Side-chain substitutions in a nanobody against a QsdR protein

An arginine stands out on one helix of this binding site, its long, positively charged side chain close to a group of leucines and phenylalanines. The site belongs to the QsdR TetR regulatory C-terminal domain-containing protein from Aquisalimonas, and the sequence used here may be a single domain of it. All structures and changes in binding described below are computed predictions, not laboratory observations.

Target sequence: MTTETRQPGVGADGPETSAGQRYAAILRQARSMFLAQERLDIGEIAGRLGLSRITIYRHMGNREHLVSEVLWSLSRDTLERARADARAADEPGFIGVYRRYNQYLGESAAFLQFLREESAFALRLLTRPDGAVRVRLMAALQELLEEDAHQNGRQLHLDTQTLAYVIVCIGESYLYPLIAMHNEPDLDRATEVVDLLLRP

Starting nanobody (VHH): QVQLVESGGGLVQPGGSLRLSCAASGFTFSDYAMTWVRQAPGKGPEWIAVISDQKALIRTDSTKGRFTISRDNAKNTLYLQMTSLKPEDTALYYCAKIDGFAGLSGYRGPGTQVTVSS

The predicted pose of the binder on its target:
Amino acid sequence: MTTETRQPGVGADGPETSAGQRYAAILRQARSMFLAQERLDIGEIAGRLGLSRITIYRHMGNREHLVSEVLWSLSRDTLERARADARAADEPGFIGVYRRYNQYLGESAAFLQFLREESAFALRLLTRPDGAVRVRLMAALQELLEEDAHQNGRQLHLDTQTLAYVIVCIGESYLYPLIAMHNEPDLDRATEVVDLLLRP
Amino acid sequence: QVQLVESGGGLVQPGGSLRLSCAASGFTFSDYAMTWVRQAPGKGPEWIAVISDQKALIRTDSTKGRFTISRDNAKNTLYLQMTSLKPEDTALYYCAKIDGFAGLSGYRGPGTQVTVSS
């Protein structure tokens, strides 16, 4: 039975434990603050939840881990929304989902402000080969590629792991010029390049 | 299937008050941040407020001190309490489920009209 409903912020502990409930509350608060374009500060989160800073550290580790969990949680939800919208538009293949994901990401003032305001931190966090957000995104994209190949008969030129890696690298190249060169991101171009890459 | 249905709008005189409600179904309401957005004729959408499971987090400068967002997770309902209403608050008001970075492209209701006029 596949009755799993993903809950924001569920980590190592399940949602029914006191620790799991607190982790979820911290993550939900941090997500909301991030979307409000507030810099995620451990002390501020603790204050708003009536928790000690030590309690936040116990559940989330350091700020880097907290921000990673927030960004992944938001990205995962964005991807699920992109999947639903692509199906509704009768464009359920990988590129239909990827285009919408990139569109939603590029329209997010909160995400773009984070990239601008915390650029060195964001670059380190999001582009490290072993970074939690990057690894999870590659896995999600790989799953989408496999679904597309199976369900839509798409013929792929490379294995899905290699494709997912390359697609992530392409996205980074058109997203992070804001970080390095003070340019606007060009996620529409990233989508175009990925579309060409995936042509039979 | 995510469904959001707003209610509580209407015609009100300047200085008046209204309480908007948003009935949510089709998802685990308490797991998601929710927001109120308004759109005046000929203008782009404006994010009014965001609420997590515990506290309201965003207020625009134009509604600061006058509008209060709240939720009742037991009733799957989001609220917007509006006071000291002004003609410039005239707009279509809708609630939205926040799906990561998918702002107004995400799930939203059809809206409820608020008209502030003498």

Residues are numbered sequentially along each chain, not by an antibody scheme. CDR1, CDR2 and CDR3 are the binder's three variable loops. Each variant is made from the best design so far and compared with it, beginning with the starting nanobody, which has no reliable modelled position on the target.

1. The substitution S105H, in CDR3, is predicted to improve binding. The nanobody now takes up a defined position, with its His105 lying against target Tyr104 and hydrogen bonding to target Glu107. Histidine reaches farther than serine and combines a flat ring with polar nitrogens, which probably suits an aromatic residue beside an acid. S105H is carried forward.

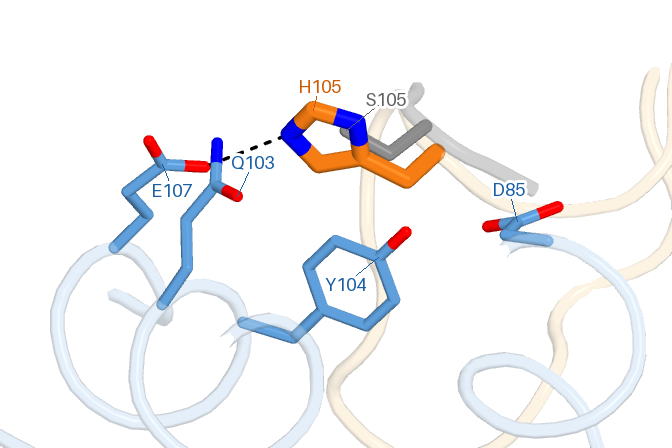
Binder substitution S105H near target Gln103, Tyr104 and Glu107, with the old side chain gray, the new one orange and the target's residues blue. Throughout, dashed lines are the polar contacts of just the one model drawn; the discussion ignores those that don't recur across predictions.

2. With S30K in CDR1 and Y107E in CDR3, the modelled interaction gets stronger. Binder Tyr107 rests against target Arg81, and the glutamate that replaces it forms a salt bridge with that arginine. Binder Ser30 only grazes target Arg28, while the new lysine finds no lasting partner. The charge pair is the likelier source of the gain, though neither substitution is tested alone. Both are kept.

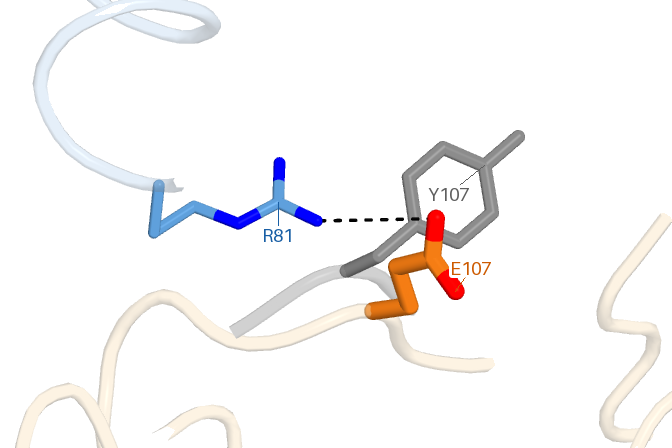
Binder substitution Y107E beside target Arg81.

3. The variant combining D31T in CDR1 with G106I in CDR3 comes out behind in the prediction. Binder Thr31 still lies against target Arg28 but cannot make the aspartate's salt bridge. Binder Ile106 brushes target Arg81, where glycine has no consistent contact. Elsewhere, binder Trp47 meets target Ala109 and binder Asp99 gains a salt bridge with target Arg31, while binder Ala102 leaves target Arg81. Losing the CDR1 charge pair may outweigh the gains, although replacing a flexible glycine could also matter. Neither substitution is kept.

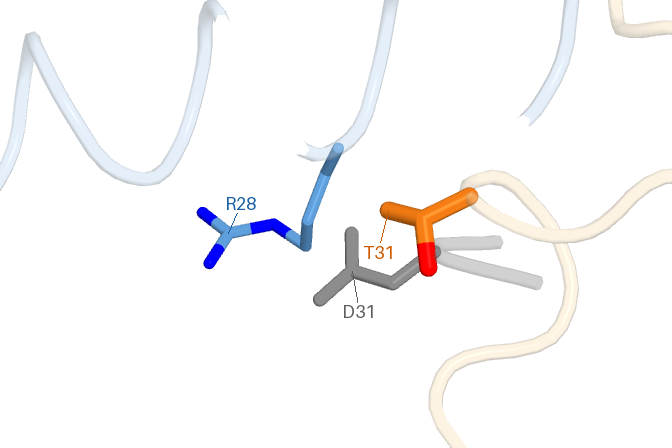
Binder substitution D31T beside target Arg28.

4. Together, Y32T and A33V in CDR1 leave predicted binding about the same. Binder Tyr32 makes only glancing contact with target Ser32, so little seems to be lost when threonine gives it up. Binder Ala33 sits against target Leu35, whereas the branched valine lightly touches both Ser32 and Leu35. The best design so far is unchanged.

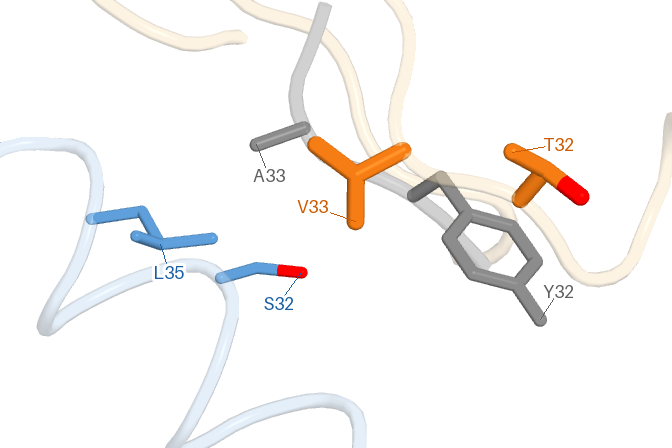
Binder substitutions A33V and Y32T with target Ser32 and Leu35.

5. S52T in CDR2 and G100M in CDR3 are jointly predicted to impair binding severely. Beforehand, binder Ser52 lies against target Ser32 and hydrogen bonds to target Glu38, while binder Gly100 skims target Arg31, Leu35, Leu74, Asp77 and Thr78. The variant cannot be placed reliably, so its contacts are unknown. A long, nonpolar methionine may fit poorly, or threonine's extra methyl group may disturb the hydrogen bond. Both are discarded.

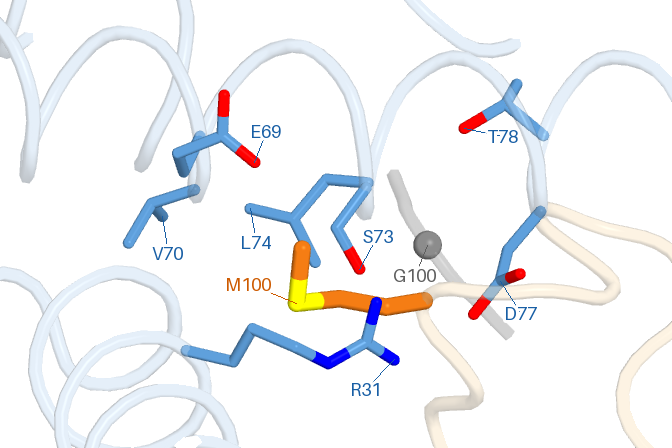
Binder substitution G100M, overlaid on the earlier design's pose, near target Arg31, Leu74, Asp77 and Thr78.

6. The modelled interaction gets much weaker with the single CDR3 substitution F101R. Binder Phe101 nestles among target Phe34, Leu74, Ser75, Thr78, Leu105, Ser108 and Phe111, and makes a backbone hydrogen bond to Thr78. With arginine, no dependable binding arrangement emerges. This largely nonpolar pocket probably cannot repay the cost of taking a charged group out of water. The phenylalanine stays.

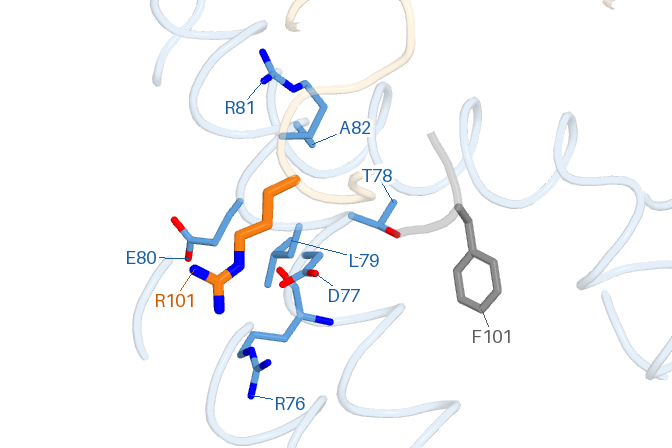
Binder substitution F101R, superimposed on the earlier design's pose, near target Asp77, Thr78 and Arg81.

7. A variant with D31Q in CDR1 and F101H in CDR3 comes out far behind in the prediction, and its position on the target is uncertain. Glutamine lacks the charge that pairs binder Asp31 with target Arg28. Histidine keeps a ring at binder position 101, but one smaller and more polar than phenylalanine's. Either change could contribute, and neither is retained.

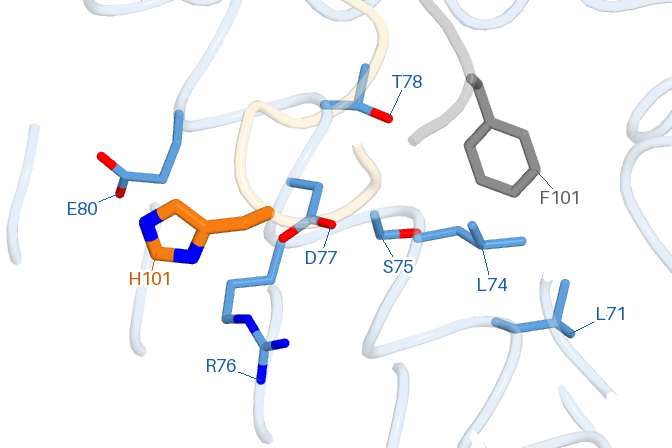
Binder substitution F101H, laid onto the earlier design's pose, near target Leu71, Leu74, Ser75 and Thr78.

8. H105F, in CDR3, is predicted to impair binding. In the best design so far, binder His105 rests on target Tyr104 and hydrogen bonds to target Gln103 and Glu107. Phenylalanine touches all three but makes neither bond, and binder Ala102 loses contact with target Arg81. A purely hydrocarbon ring appears less suited to this polar surface, so histidine remains.

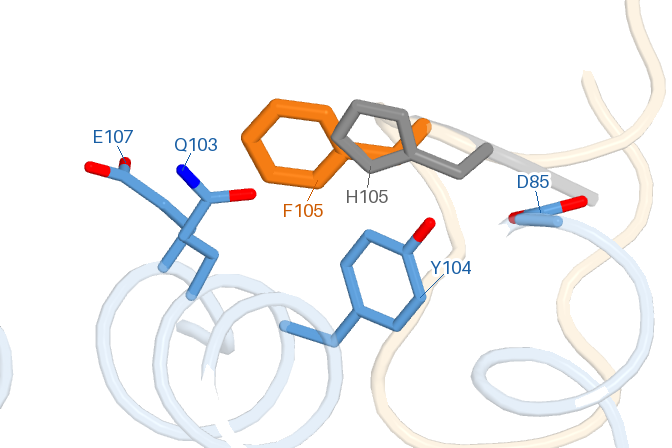
Binder substitution H105F among target Asp85, Gln103, Tyr104 and Glu107.

9. Reversing a CDR2 charge with D53R makes the modelled interaction much weaker. Binder Asp53 hydrogen bonds to target Gln29 and forms a salt bridge with target Arg48, whereas the variant has no well-defined placement. Arginine would bring a positive charge toward another positive charge, plausibly turning attraction into repulsion. The aspartate is retained.

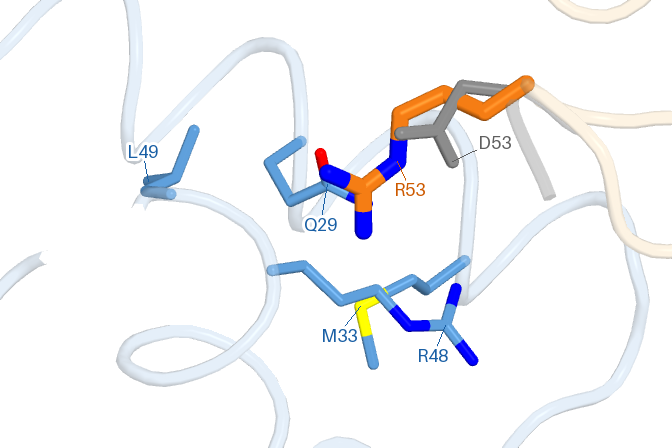
Binder substitution D53R, overlaid on the earlier design's pose, with target Gln29, Met33, Arg48 and Leu49.

10. The adjacent CDR3 substitutions G100N and F101R put the variant far behind in the prediction. No reliable complex replaces the one in which binder Gly100 skims the target and binder Phe101 fills the pocket. Because F101R alone already causes a large predicted loss, this result says little about the asparagine. Both are dropped.

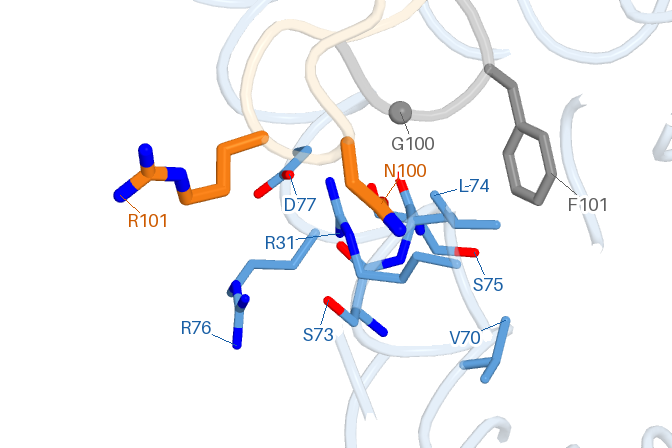
Binder substitutions F101R and G100N, laid onto the earlier design's pose, near target Arg31, Leu74, Ser75 and Asp77.

11. With D99Y and H105D, both in CDR3, the prediction is roughly level. Binder Asp99 forms a salt bridge with target Arg81; tyrosine instead lies against target Asp77 and Arg81 and hydrogen bonds to target Glu80. Binder Asp105 gives up the histidine's contacts and touches target Arg81, close to the like charge of target Asp85. Binder Phe101 trades packing against target Thr78 for Leu71 and gains a backbone hydrogen bond to target Ser108, while binder Ala102 leaves target Arg81. Gains and losses may cancel here. The variant is not adopted.

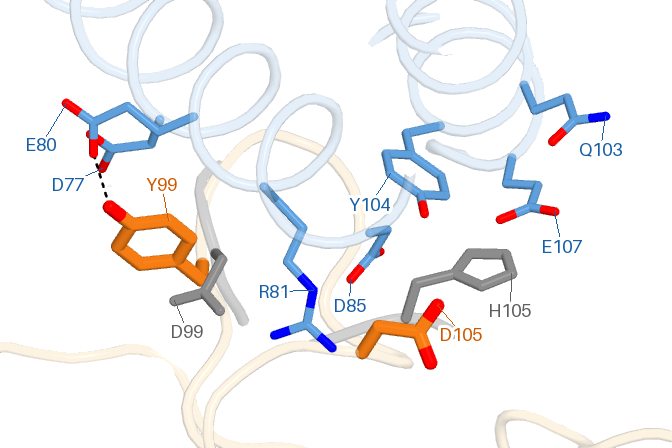
Binder substitutions H105D and D99Y with target Asp77, Glu80, Arg81, Asp85 and Tyr104.

12. F101N, alone in CDR3, is predicted to impair binding greatly. The nanobody again lacks a trustworthy position once its Phe101 is gone. Asparagine is small, polar and uncharged, so charge cannot be the only difficulty at this position. The pocket around target Phe34, Leu74 and Phe111 seems to need nonpolar bulk, and phenylalanine is kept.

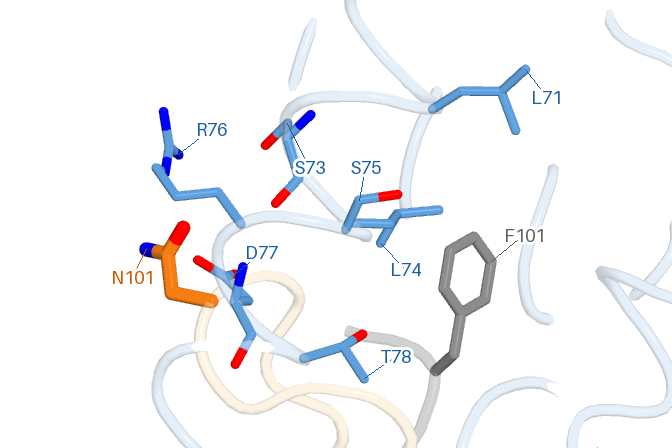
Binder substitution F101N, superimposed on the earlier design's pose, near target Leu71, Leu74, Ser75 and Thr78.

13. When A102F and H105G are combined in CDR3, the modelled interaction gets far weaker. Binder Ala102 fits against target Arg81 and Tyr104, and binder His105 shares that tyrosine. The variant yields no reliable contacts to compare. Phenylalanine may crowd the alanine's space, while glycine removes the histidine's ring and its hydrogen bonds. The effects cannot be separated, and both substitutions are set aside.

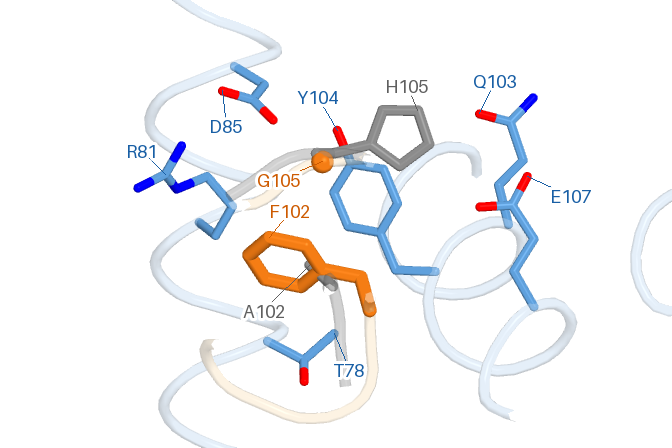
Binder substitutions A102F and H105G near target Thr78, Arg81, Tyr104 and Glu107.

14. Pairing S52N in CDR2 with H105Y in CDR3 is predicted to impair binding sharply, leaving the binding geometry unresolved. Binder Ser52 hydrogen bonds to target Glu38, and binder His105 to target Gln103 and Glu107. Both replacements can form hydrogen bonds, but they are larger and may put their polar groups out of register. The contacts do not show which matters more, and neither is kept.

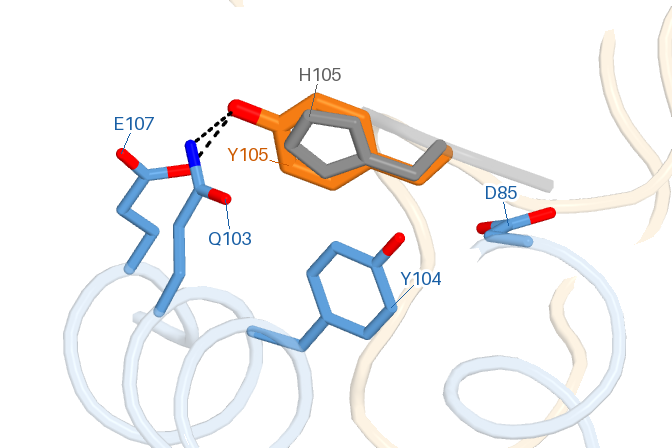
Binder substitution H105Y with target Asp85, Gln103, Tyr104 and Glu107.

15. The variant carrying Q54K in CDR2 and G100D in CDR3 comes out far ahead in the prediction. Where glycine only skims the surface, binder Asp100 sits against target Asp77, Thr78 and Arg81 and forms a salt bridge with the arginine. Binder Lys54 lies against target Arg48 despite their like charges, whereas the glutamine has no stable partner. Binder Asp99 also gains a backbone hydrogen bond to target Arg31, and binder Ala102 loses contact with target Arg81. The new salt bridge and closer packing plausibly explain the gain, but the credit belongs to the pair. Both are carried forward.

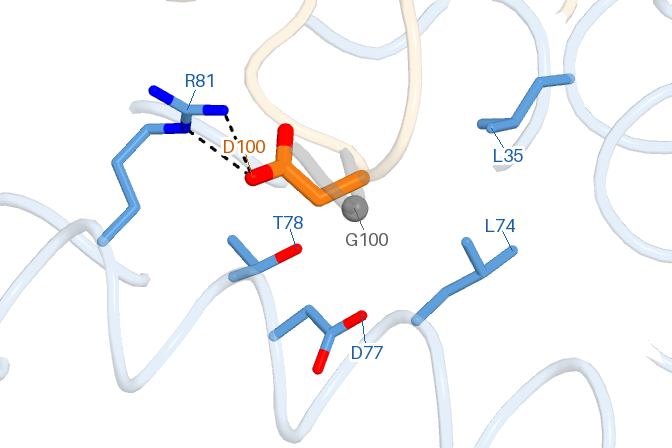
Binder substitution G100D among target Leu35, Leu74, Asp77, Thr78 and Arg81.

16. A102H, in CDR3, makes the modelled interaction weaker. Like alanine, binder His102 lies against target Tyr104, and it adds a hydrogen bond to target Glu107. Binder Phe101 also gains a backbone hydrogen bond to target Ser108. However, binder His105 loses its own bond to target Glu107, suggesting that the two histidines compete for one partner. The alanine stays.

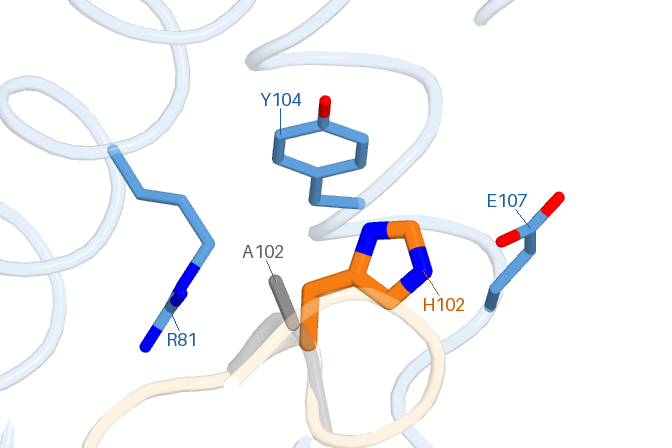
Binder substitution A102H beside target Arg81, Tyr104 and Glu107.

The best design overall is variant 15, which carries S30K, Q54K, G100D, S105H and Y107E. It comes out far ahead of the starting nanobody in the prediction, and its interface is modelled with confidence.

Final sequence: QVQLVESGGGLVQPGGSLRLSCAASGFTFKDYAMTWVRQAPGKGPEWIAVISDKKALIRTDSTKGRFTISRDNAKNTLYLQMTSLKPEDTALYYCAKIDDFAGLHGERGPGTQVTVSS

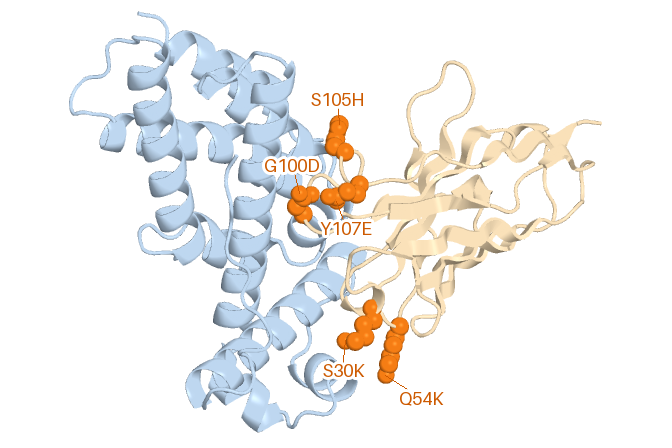
The whole final complex, with the target pale blue, the binder pale orange and the side chains that differ from the start as orange spheres.

Against this target, the predictions favor a nonpolar anchor surrounded by matched polar contacts. The anchor is binder Phe101, in the pocket lined by target Phe34, Leu74, Leu105 and Phe111. Acidic side chains near target Arg81 appear useful at binder positions 100 and 107, although each arrives with a second substitution and only Asp100 shows that salt bridge in the final complex. Beside target Tyr104 and Glu107, the preferred binder residues are a small alanine at 102 and a hydrogen-bonding histidine at 105.

In the other loops, the predictions favor keeping binder Asp31 opposite target Arg28, binder Asp53 opposite target Arg48, and the compact binder Ser52 beside target Glu38. They argue most clearly against polar or charged residues at binder position 101, arginine at 53, histidine at 102 and phenylalanine at 105. An added contact is best judged by whether the existing salt bridges and hydrogen bonds survive it.